The target was probable endonuclease 4 (nfo) from Persephonella marina: MVKIGAHVSSSKSLDLVFDRGREIGADTIQFFLSSPRSWHWKERSDEEKELFIQKRRETGISPVIAHSSYLFNLASSDPVLRKKSINGVIRELKLCEELKIDYYVIHAGKSKGLKESEAVKNIIDSVKEIFSKVKLKHTFFLYETLAGQKGEIGKTTDELAQLMEPFKKENTGVCVDTCHIYSAGYKINDEEGFYSYRSELSKKIGLENVKVIHCNDSKTPFNSKRDRHEHIGEGSIGYKGFEFFLNDEYFRRLPFILETPKTADWDIKNMERLRRLIRTAPVAQ

The starting binder was a nanobody, numbered here sequentially along its chain: DVQLVESGGGLVQPGGSLRLSCVASGFTFSGHDMGWVRQAPGKGLEWVSNISSGGSTGYADSVKGRFAISRDNAKNTLYLQMNRLKPEDTAVYYCAKEPYYDILTGALEYMDYAGQGTQVTVSS

Predicted starting complex, target first:
């Protein structure tokens, strides 16, 4: 059974993500643990945490995925910002472990005037500090593939391989975003392009280290270096790119998370579009 | 404990005006981004407007030019002036602490807290 879901609102109380996932018919969900554009941290009561764990069990929604705050920059040369970012990630990962969240997805960082090699070194140093203070027993820390907008680290498999190298014995891996890699120059809507990317992932990362697929079409053309999500089949990737992922022997085992525009009932429509692309798995009874 | 108390809702004819208020307590109001969200009958939560701690404002396309958000940090109070009201503005309006929304779609993806809401009904 292919696990298809969406990013859902975590407004008010974290346990409500399960109700919201069920309302749209999601098999798997992603959400923010705190405001992604604020440094303020909301403390969660024991009652909220217990209710979260209870609703996870009752709904059977799995895997459960958290997305990091957008404010974090583990590459930053500004020591105040980098320390705040490290502390923010530590807080989010500790909550993930407490709630047994399966995956924590992060944008590794932005160079902001640094050479890319220096930014990569800073990210590695930051993650070393994070893992010295948080032991991941359940949660996997996932670097997300990025589109290559100015200064983003993680746009290529080579960059991701470098970021992961020191952490082979840690719970680490990769989240692949279809819009981001298409915009970064991986032509995944072409059969040769898809299998070339798959081979590159296998060789440089290890295919088993890819844990989550962010399933987004693109408003912008191939290789645009822009991050503009679109509804499934309505962007430049089109249905073919998603069909390749959904029917691949390995990728079909991973959770597919929609981060498409959230107007009206589009999560329901986009999940239906993805399910129709699965060639060998009948709709469950 | 964080508390947000909305008031100022009511019944109004199309073209009319209302001013909503939200009194905040239990946190340092001036240090936080605040906003208004609404829920129409049978619909999900919709972002209406935000105001940053520094006073920068944003509006959903459906209310731009008709609604004005403001804050009075000395009184820990958030306001929404609603002008030229339409039947489609009928909803429960909630004061929100630290809302996050997708600027392209207006989808509300996070907020720390919301109040109990105040009903706005626009009916001819």
């Amino acid at each position: 059974m292919v696990k298809i879901g969406a990013h859902v609102s975590s407004s008010k109380s974290l346990d409500l993500v399960f109700d919201r996932g069920r309302e749209i018919g999601a098999d798997t969900i992603q959400f923010f643990l705190s405001s992604p554009r604020s440094w303020h941290w909301k403390e969660r009561s024991d009652e909220e945490k217990e209710l979260f764990i209870q609703k996870r069990r009752e709904t059977g929604i799995s895997p459960v995925i958290a997305h990091s705050s957008y404010l974090f920059n583990l590459a930053s040369s500004d020591p105040v910002l980098r320390k705040k970012s490290i502390n923010g990630v530590i807080r989010e990962l500790k909550l993930c472990e407490e709630l047994k969240i399966d995956y924590y997805v992060i944008h590794a960082g932005k160079s902001k005037g640094l050479k890319e090699s220096e930014a990569v070194k800073n990210i590695i140093d930051s993650v070393k500090e994070i893992f010295s203070k948080v032991k991941l027993k359940h949660t996997f820390f996932l670097y997300e593939t990025l589109a290559g907008q100015k200064g983003e680290i993680g746009k290529t498999t080579d960059e991701l391989a470098q970021l992961m190298e020191p952490f082979k014995k840690e719970n680490t891996g990769v989240c692949v975003d279809t819009c981001h890699i298409y915009s970064a120059g991986y032509k995944i809507n072409d059969e040769e392009g898809f299998y070339s990317y798959r081979s590159e992932l296998s060789k440089k990362i290890g295919l088993e280290n890819v844990k989550v697929i962010h399933c987004n079409d693109s408003k912008t053309p191939f290789n645009s270096k822009r991050d503009r999500h679109e509804h499934i089949g309505e962007g430049s990737i089109g249905y073919k790119g998603f069909e390749f992922f959904l029917n691949d022997e390995y990728f079909r085992r991973l959770p597919f998370i929609l981060e498409t525009p959230k107007t009206a009932d589009w999560d329901i429509k986009n999940m239906e579009r993805l399910r129709r692309l699965i060639r060998t798995a009948p709709v469950a009874q | 404990d964080v508390q947000l108390v909305e008031s100022g809702g009511g019944l109004v004819q199309p073209g009319g005006s209302l001013r909503l208020s939200c009194v905040a307590s239990g946190f340092t109001f001036s240090g936080h981004d605040m906003g208004w969200v609404r829920q129409a009958p049978g619909k999900g939560l919709e972002w209406v407007s935000n105001i940053s701690s520094g006073g920068s404002t944003g509006y959903a396309d459906s209310v731009k030019g008709r609604f004005a958000i403001s804050r009075d940090n000395a009184k820990n109070t958030l306001y929404l002036q609603m002008n030229r009201l339409k039947p489609e503005d009928t909803a429960v309006y909630y004061c929100a602490k630290e809302p996050y929304y997708d600027i392209l779609t207006g989808a509300l993806e996070y907020m720390d807290y919301a109040g109990q809401g105040t009903q706005v009904t626009v009916s001819s």

All structures and effects on binding described here were computed, not measured.

The first mutant changed binder methionine 111 to glutamine, in CDR3, and predicted affinity was far lower. Met111 had rested against target Ser11 and Lys12 and hydrogen-bonded to both through its backbone, whereas the mutant could not be placed reliably. Glutamine offers the same backbone and a similar length, so its polarity was the likely problem.

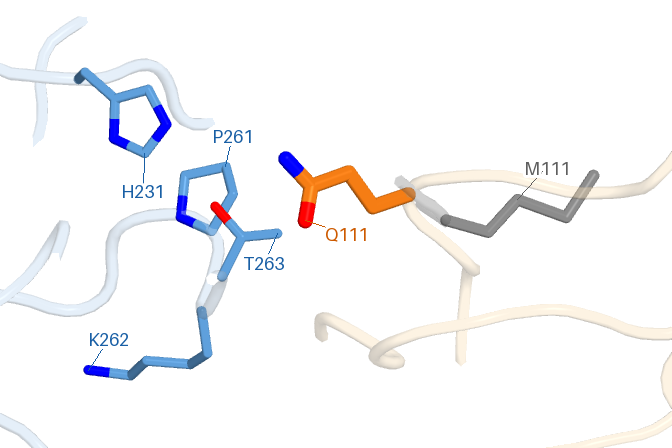
Methionine 111 to glutamine, with the old binder overlaid on the new pose: old side chain gray, new one orange, and target His231, Pro261, Lys262 and Thr263 blue. The close-ups each come from a single predicted structure, whose polar contacts are dashed; the text follows the consensus of the predictions, so the two can differ.

With methionine 111 to phenylalanine, the modelled interface improved greatly. Phe111 kept the same contacts with target Ser11 and Lys12, while binder Glu109 gained packing against target Phe32 and binder Thr105 left target Thr263. A rigid, nonpolar ring may lie better along the aliphatic stretch of Lys12. This became the best design so far.

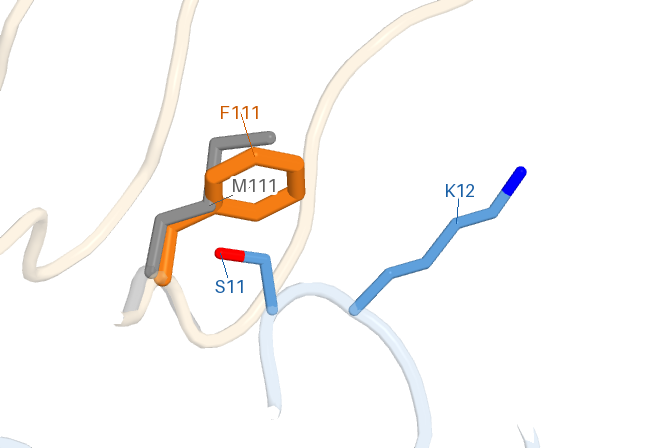
Methionine 111 to phenylalanine, beside target Ser11 and Lys12.

Changing asparagine 50 to glutamate, at the start of CDR2, together with leucine 108 to serine, in CDR3, was computed to be strongly unfavorable. Asn50 had had no stable partner on the target, and Leu108 had only grazed target Ser9 and Ser11, yet no dependable binding mode remained. Those sparse contacts did not explain the loss, and neither mutation could be blamed alone.

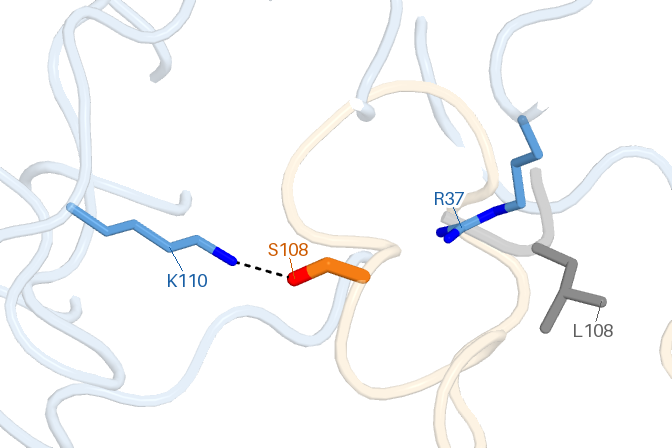
Leucine 108 to serine, with target Arg37 and Lys110 and the old binder overlaid on the new pose.

The next mutant combined phenylalanine 111 to tryptophan with aspartate 112 to tryptophan, and the modelled interface deteriorated sharply. Phe111 had held target Ser11 and Lys12, and Asp112 had met target Lys42 through packing and a backbone hydrogen bond. Afterwards the binder's position was uncertain. Adjacent indoles may have been too bulky, or the lost charge may have mattered.

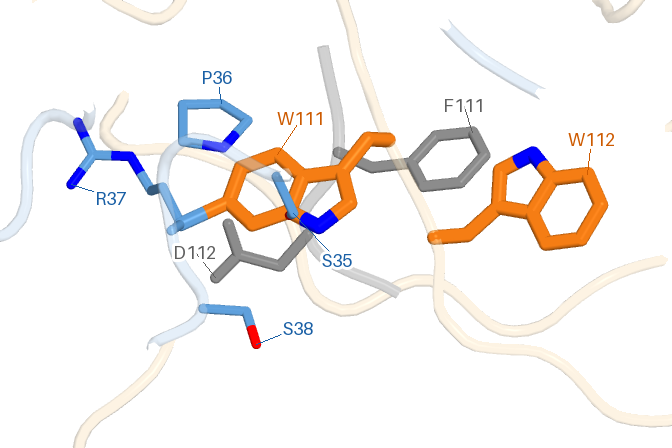
Phenylalanine 111 and aspartate 112 to tryptophan, overlaid in the new pose, with target Ser35, Pro36, Arg37 and Ser38.

Mutating glutamate 109 to leucine, also in CDR3, gave much lower predicted affinity. Glu109 had made backbone hydrogen bonds to target Ser9 and Ser10 and leaned on target Phe32. Leucine might seem a natural partner for that ring, but no convincing complex emerged, suggesting that hydrophobic packing was not enough here.

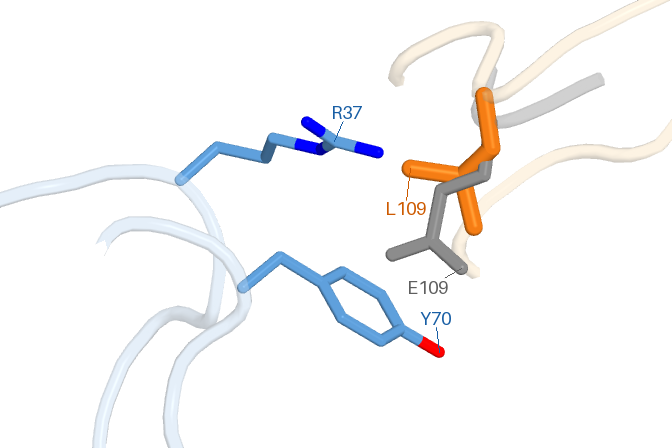
Glutamate 109 to leucine, overlaid in the new pose, with target Arg37 and Tyr70.

Glycine 31 to serine, in CDR1, paired with asparagine 50 to aspartate, was computed to be favorable. Ser31 preserved glycine's backbone hydrogen bond to target His40, and Asp50, like asparagine, made no lasting contact. Elsewhere, binder Leu108 gained a backbone hydrogen bond to target Ser9, and binder Glu98 lost its packing against His40. The benefit may have been indirect and could not be assigned to either mutation. Both joined Phe111 in the best design so far.

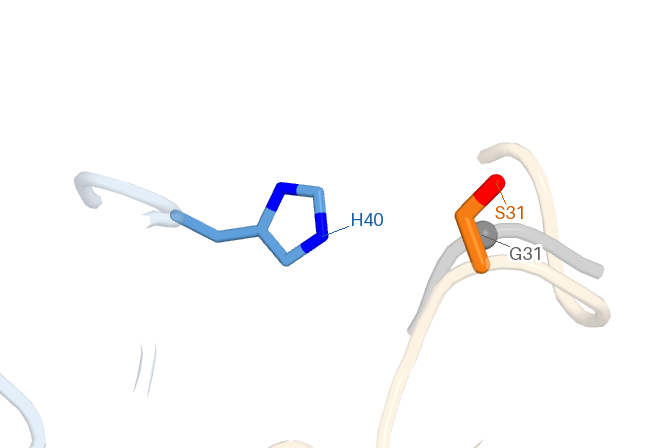
Glycine 31 to serine, beside target His40.

Aspartate 50 to glutamate made predicted affinity fall steeply. Although Asp50 had not steadily touched the target, lengthening it left the binder without a well-defined pose. The contacts offered no reason, but since the charge was unchanged and asparagine had also been tolerated, the position may need a short side chain.

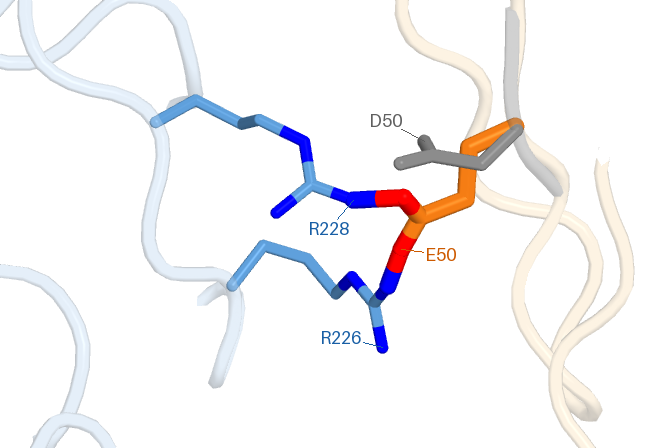
Aspartate 50 to glutamate, overlaid in the new pose, with target Arg226 and Arg228.

In CDR1, aspartate 33 to proline left predicted affinity about the same. Neither residue engaged the target consistently. Target His40 lost its hydrogen bond to the backbone of binder Ser31 and gained one to binder Lys97, while binder Thr105 came away from target Thr260. These shifts may have roughly cancelled, and the proline was not kept.

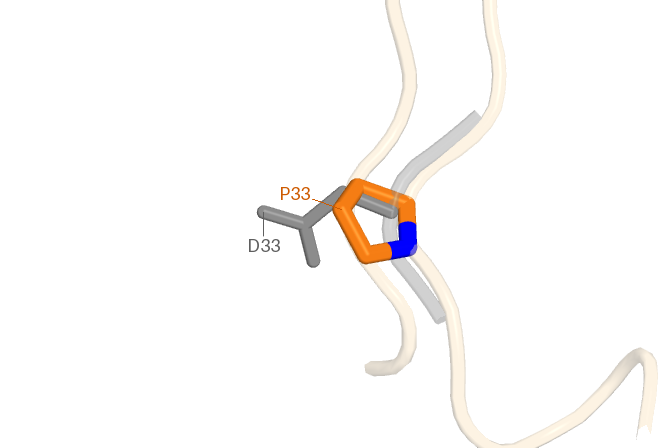
Aspartate 33 to proline, with no target residue near enough to draw.

When leucine 108 was changed to methionine, the modelled interface deteriorated severely. Leu108 had bonded to target Ser9 through its backbone, and the mutant had no trustworthy placement. That bond alone did not explain a side-chain preference, though branched leucine may have helped shape the loop.

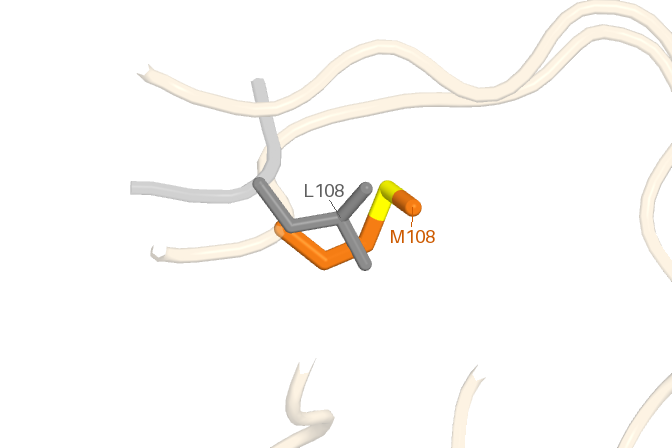
Leucine 108 to methionine, overlaid in the new pose, with no target residue near enough to draw.

Aspartate 112 to glutamate was computed to be highly unfavorable. The packing and backbone hydrogen bond between Asp112 and target Lys42 gave way to an unresolved binding mode. Negative charge beside the lysine was apparently insufficient, and aspartate's shorter reach probably mattered.

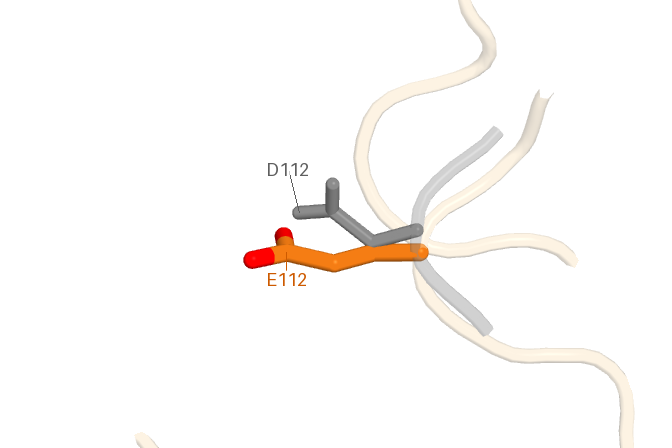
Aspartate 112 to glutamate, overlaid in the new pose, with no target residue close enough to show.

With aspartate 33 to phenylalanine, predicted affinity was higher. Where Asp33 had lacked a partner, Phe33 lay against target Arg37, which also gained a salt bridge to binder Asp50 and a hydrogen bond to the backbone of binder Pro99. Aromatic rings generally suit arginine's flat guanidinium group, although these contacts need not have caused the gain. Phe33 was carried into the best design so far.

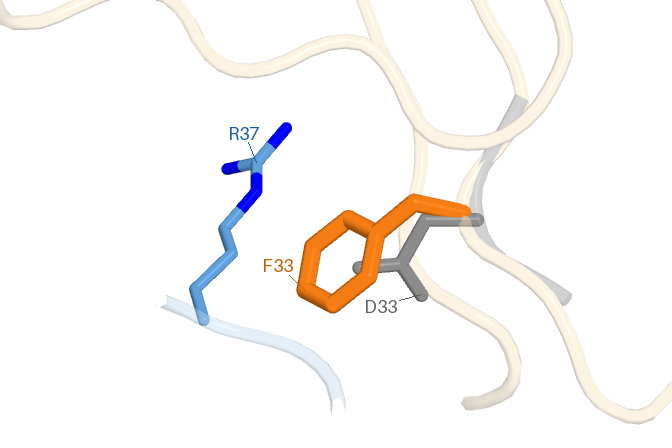
Aspartate 33 to phenylalanine, beside target Arg37.

After glutamate 109 to asparagine, the modelled interface deteriorated greatly. Glu109 had still been tied to target Ser9, Ser10 and Phe32, but the mutant's contacts could not be assigned with confidence. Since neither leucine nor a small amide could substitute, glutamate's length, its charge or both seemed important.

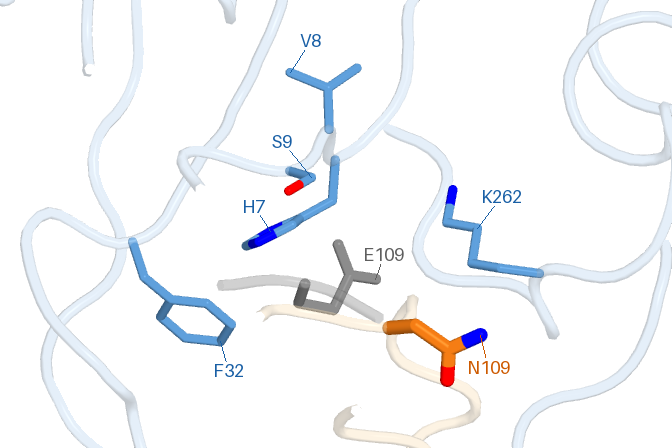
Glutamate 109 to asparagine, with target His7, Val8, Ser9, Phe32 and Lys262.

Glycine 106 to tyrosine and phenylalanine 111 to glutamine, made together in CDR3, gave far lower predicted affinity. Gly106 had only brushed target Thr263, Phe111 had covered target Ser11 and Lys12, and the double mutant found no reliable pose. The earlier Gln111 mutant suggested that glutamine could account for this, leaving the tyrosine's effect unknown.

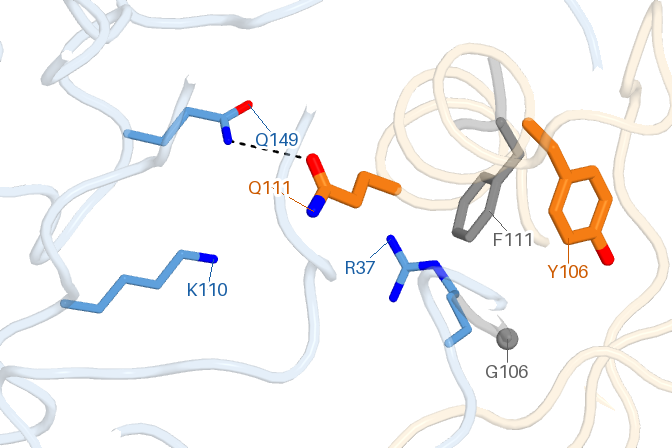
Glycine 106 to tyrosine and phenylalanine 111 to glutamine, overlaid in the new pose, with target Arg37, Lys110 and Gln149.

Phenylalanine 33 to glutamine was computed to be roughly neutral. Gln33 made no persistent contact, target Arg37 lost its links to binder Asp50 and Pro99, and binder Tyr100 stopped packing against target Phe32. The contacts did not explain why this cost so little, and the extra links to Arg37 appeared dispensable. Nor was removing aspartate's charge the whole story, since proline had brought no gain. Phe33 stayed.

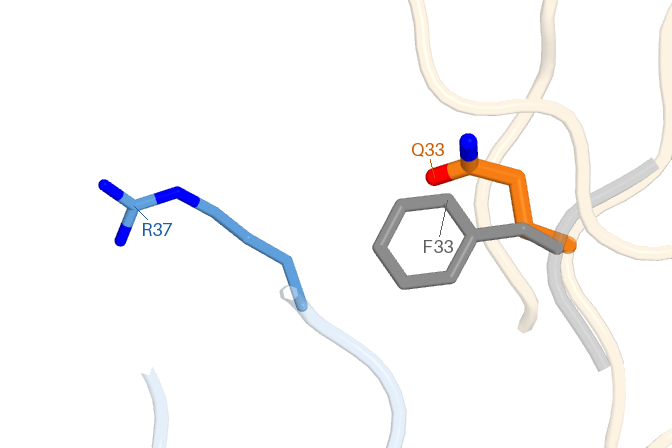
Phenylalanine 33 to glutamine, beside target Arg37.

The best design overall carried glycine 31 to serine, aspartate 33 to phenylalanine, asparagine 50 to aspartate and methionine 111 to phenylalanine. Its interface was modelled with confidence, and its predicted affinity was far higher than that of the start.

Its sequence was: DVQLVESGGGLVQPGGSLRLSCVASGFTFSSHFMGWVRQAPGKGLEWVSDISSGGSTGYADSVKGRFAISRDNAKNTLYLQMNRLKPEDTAVYYCAKEPYYDILTGALEYFDYAGQGTQVTVSS

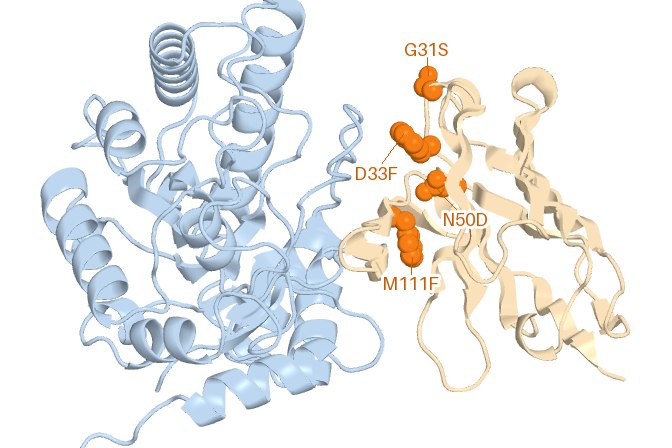
The final complex, with the target pale blue, the binder pale orange and the side chains that differ from the start as orange spheres.

Against this target, the predictions favored a CDR3 whose residues 108 to 112 hydrogen-bonded through their backbone to target Ser9 through Lys12 and to Lys42. Side chains still mattered along this stretch: the preferences were branched leucine at 108, long, acidic glutamate at 109, nonpolar phenylalanine at 111 and short, acidic aspartate at 112. Several unmutated binder residues also carried the interface, with Tyr110 against target Ser34, Ser35 and Arg44, Tyr100 against target Phe32, Pro36, Arg37 and Tyr70, and Thr105 and Ala107 against target Lys262.

Near target Arg37, the predictions favored phenylalanine or glutamine at binder position 33 and a short residue at 50, with aspartate there introduced only alongside Ser31. They argued against glutamine at 111, leucine or asparagine at 109, and even conservative-looking swaps to methionine at 108 or glutamate at 50 or 112.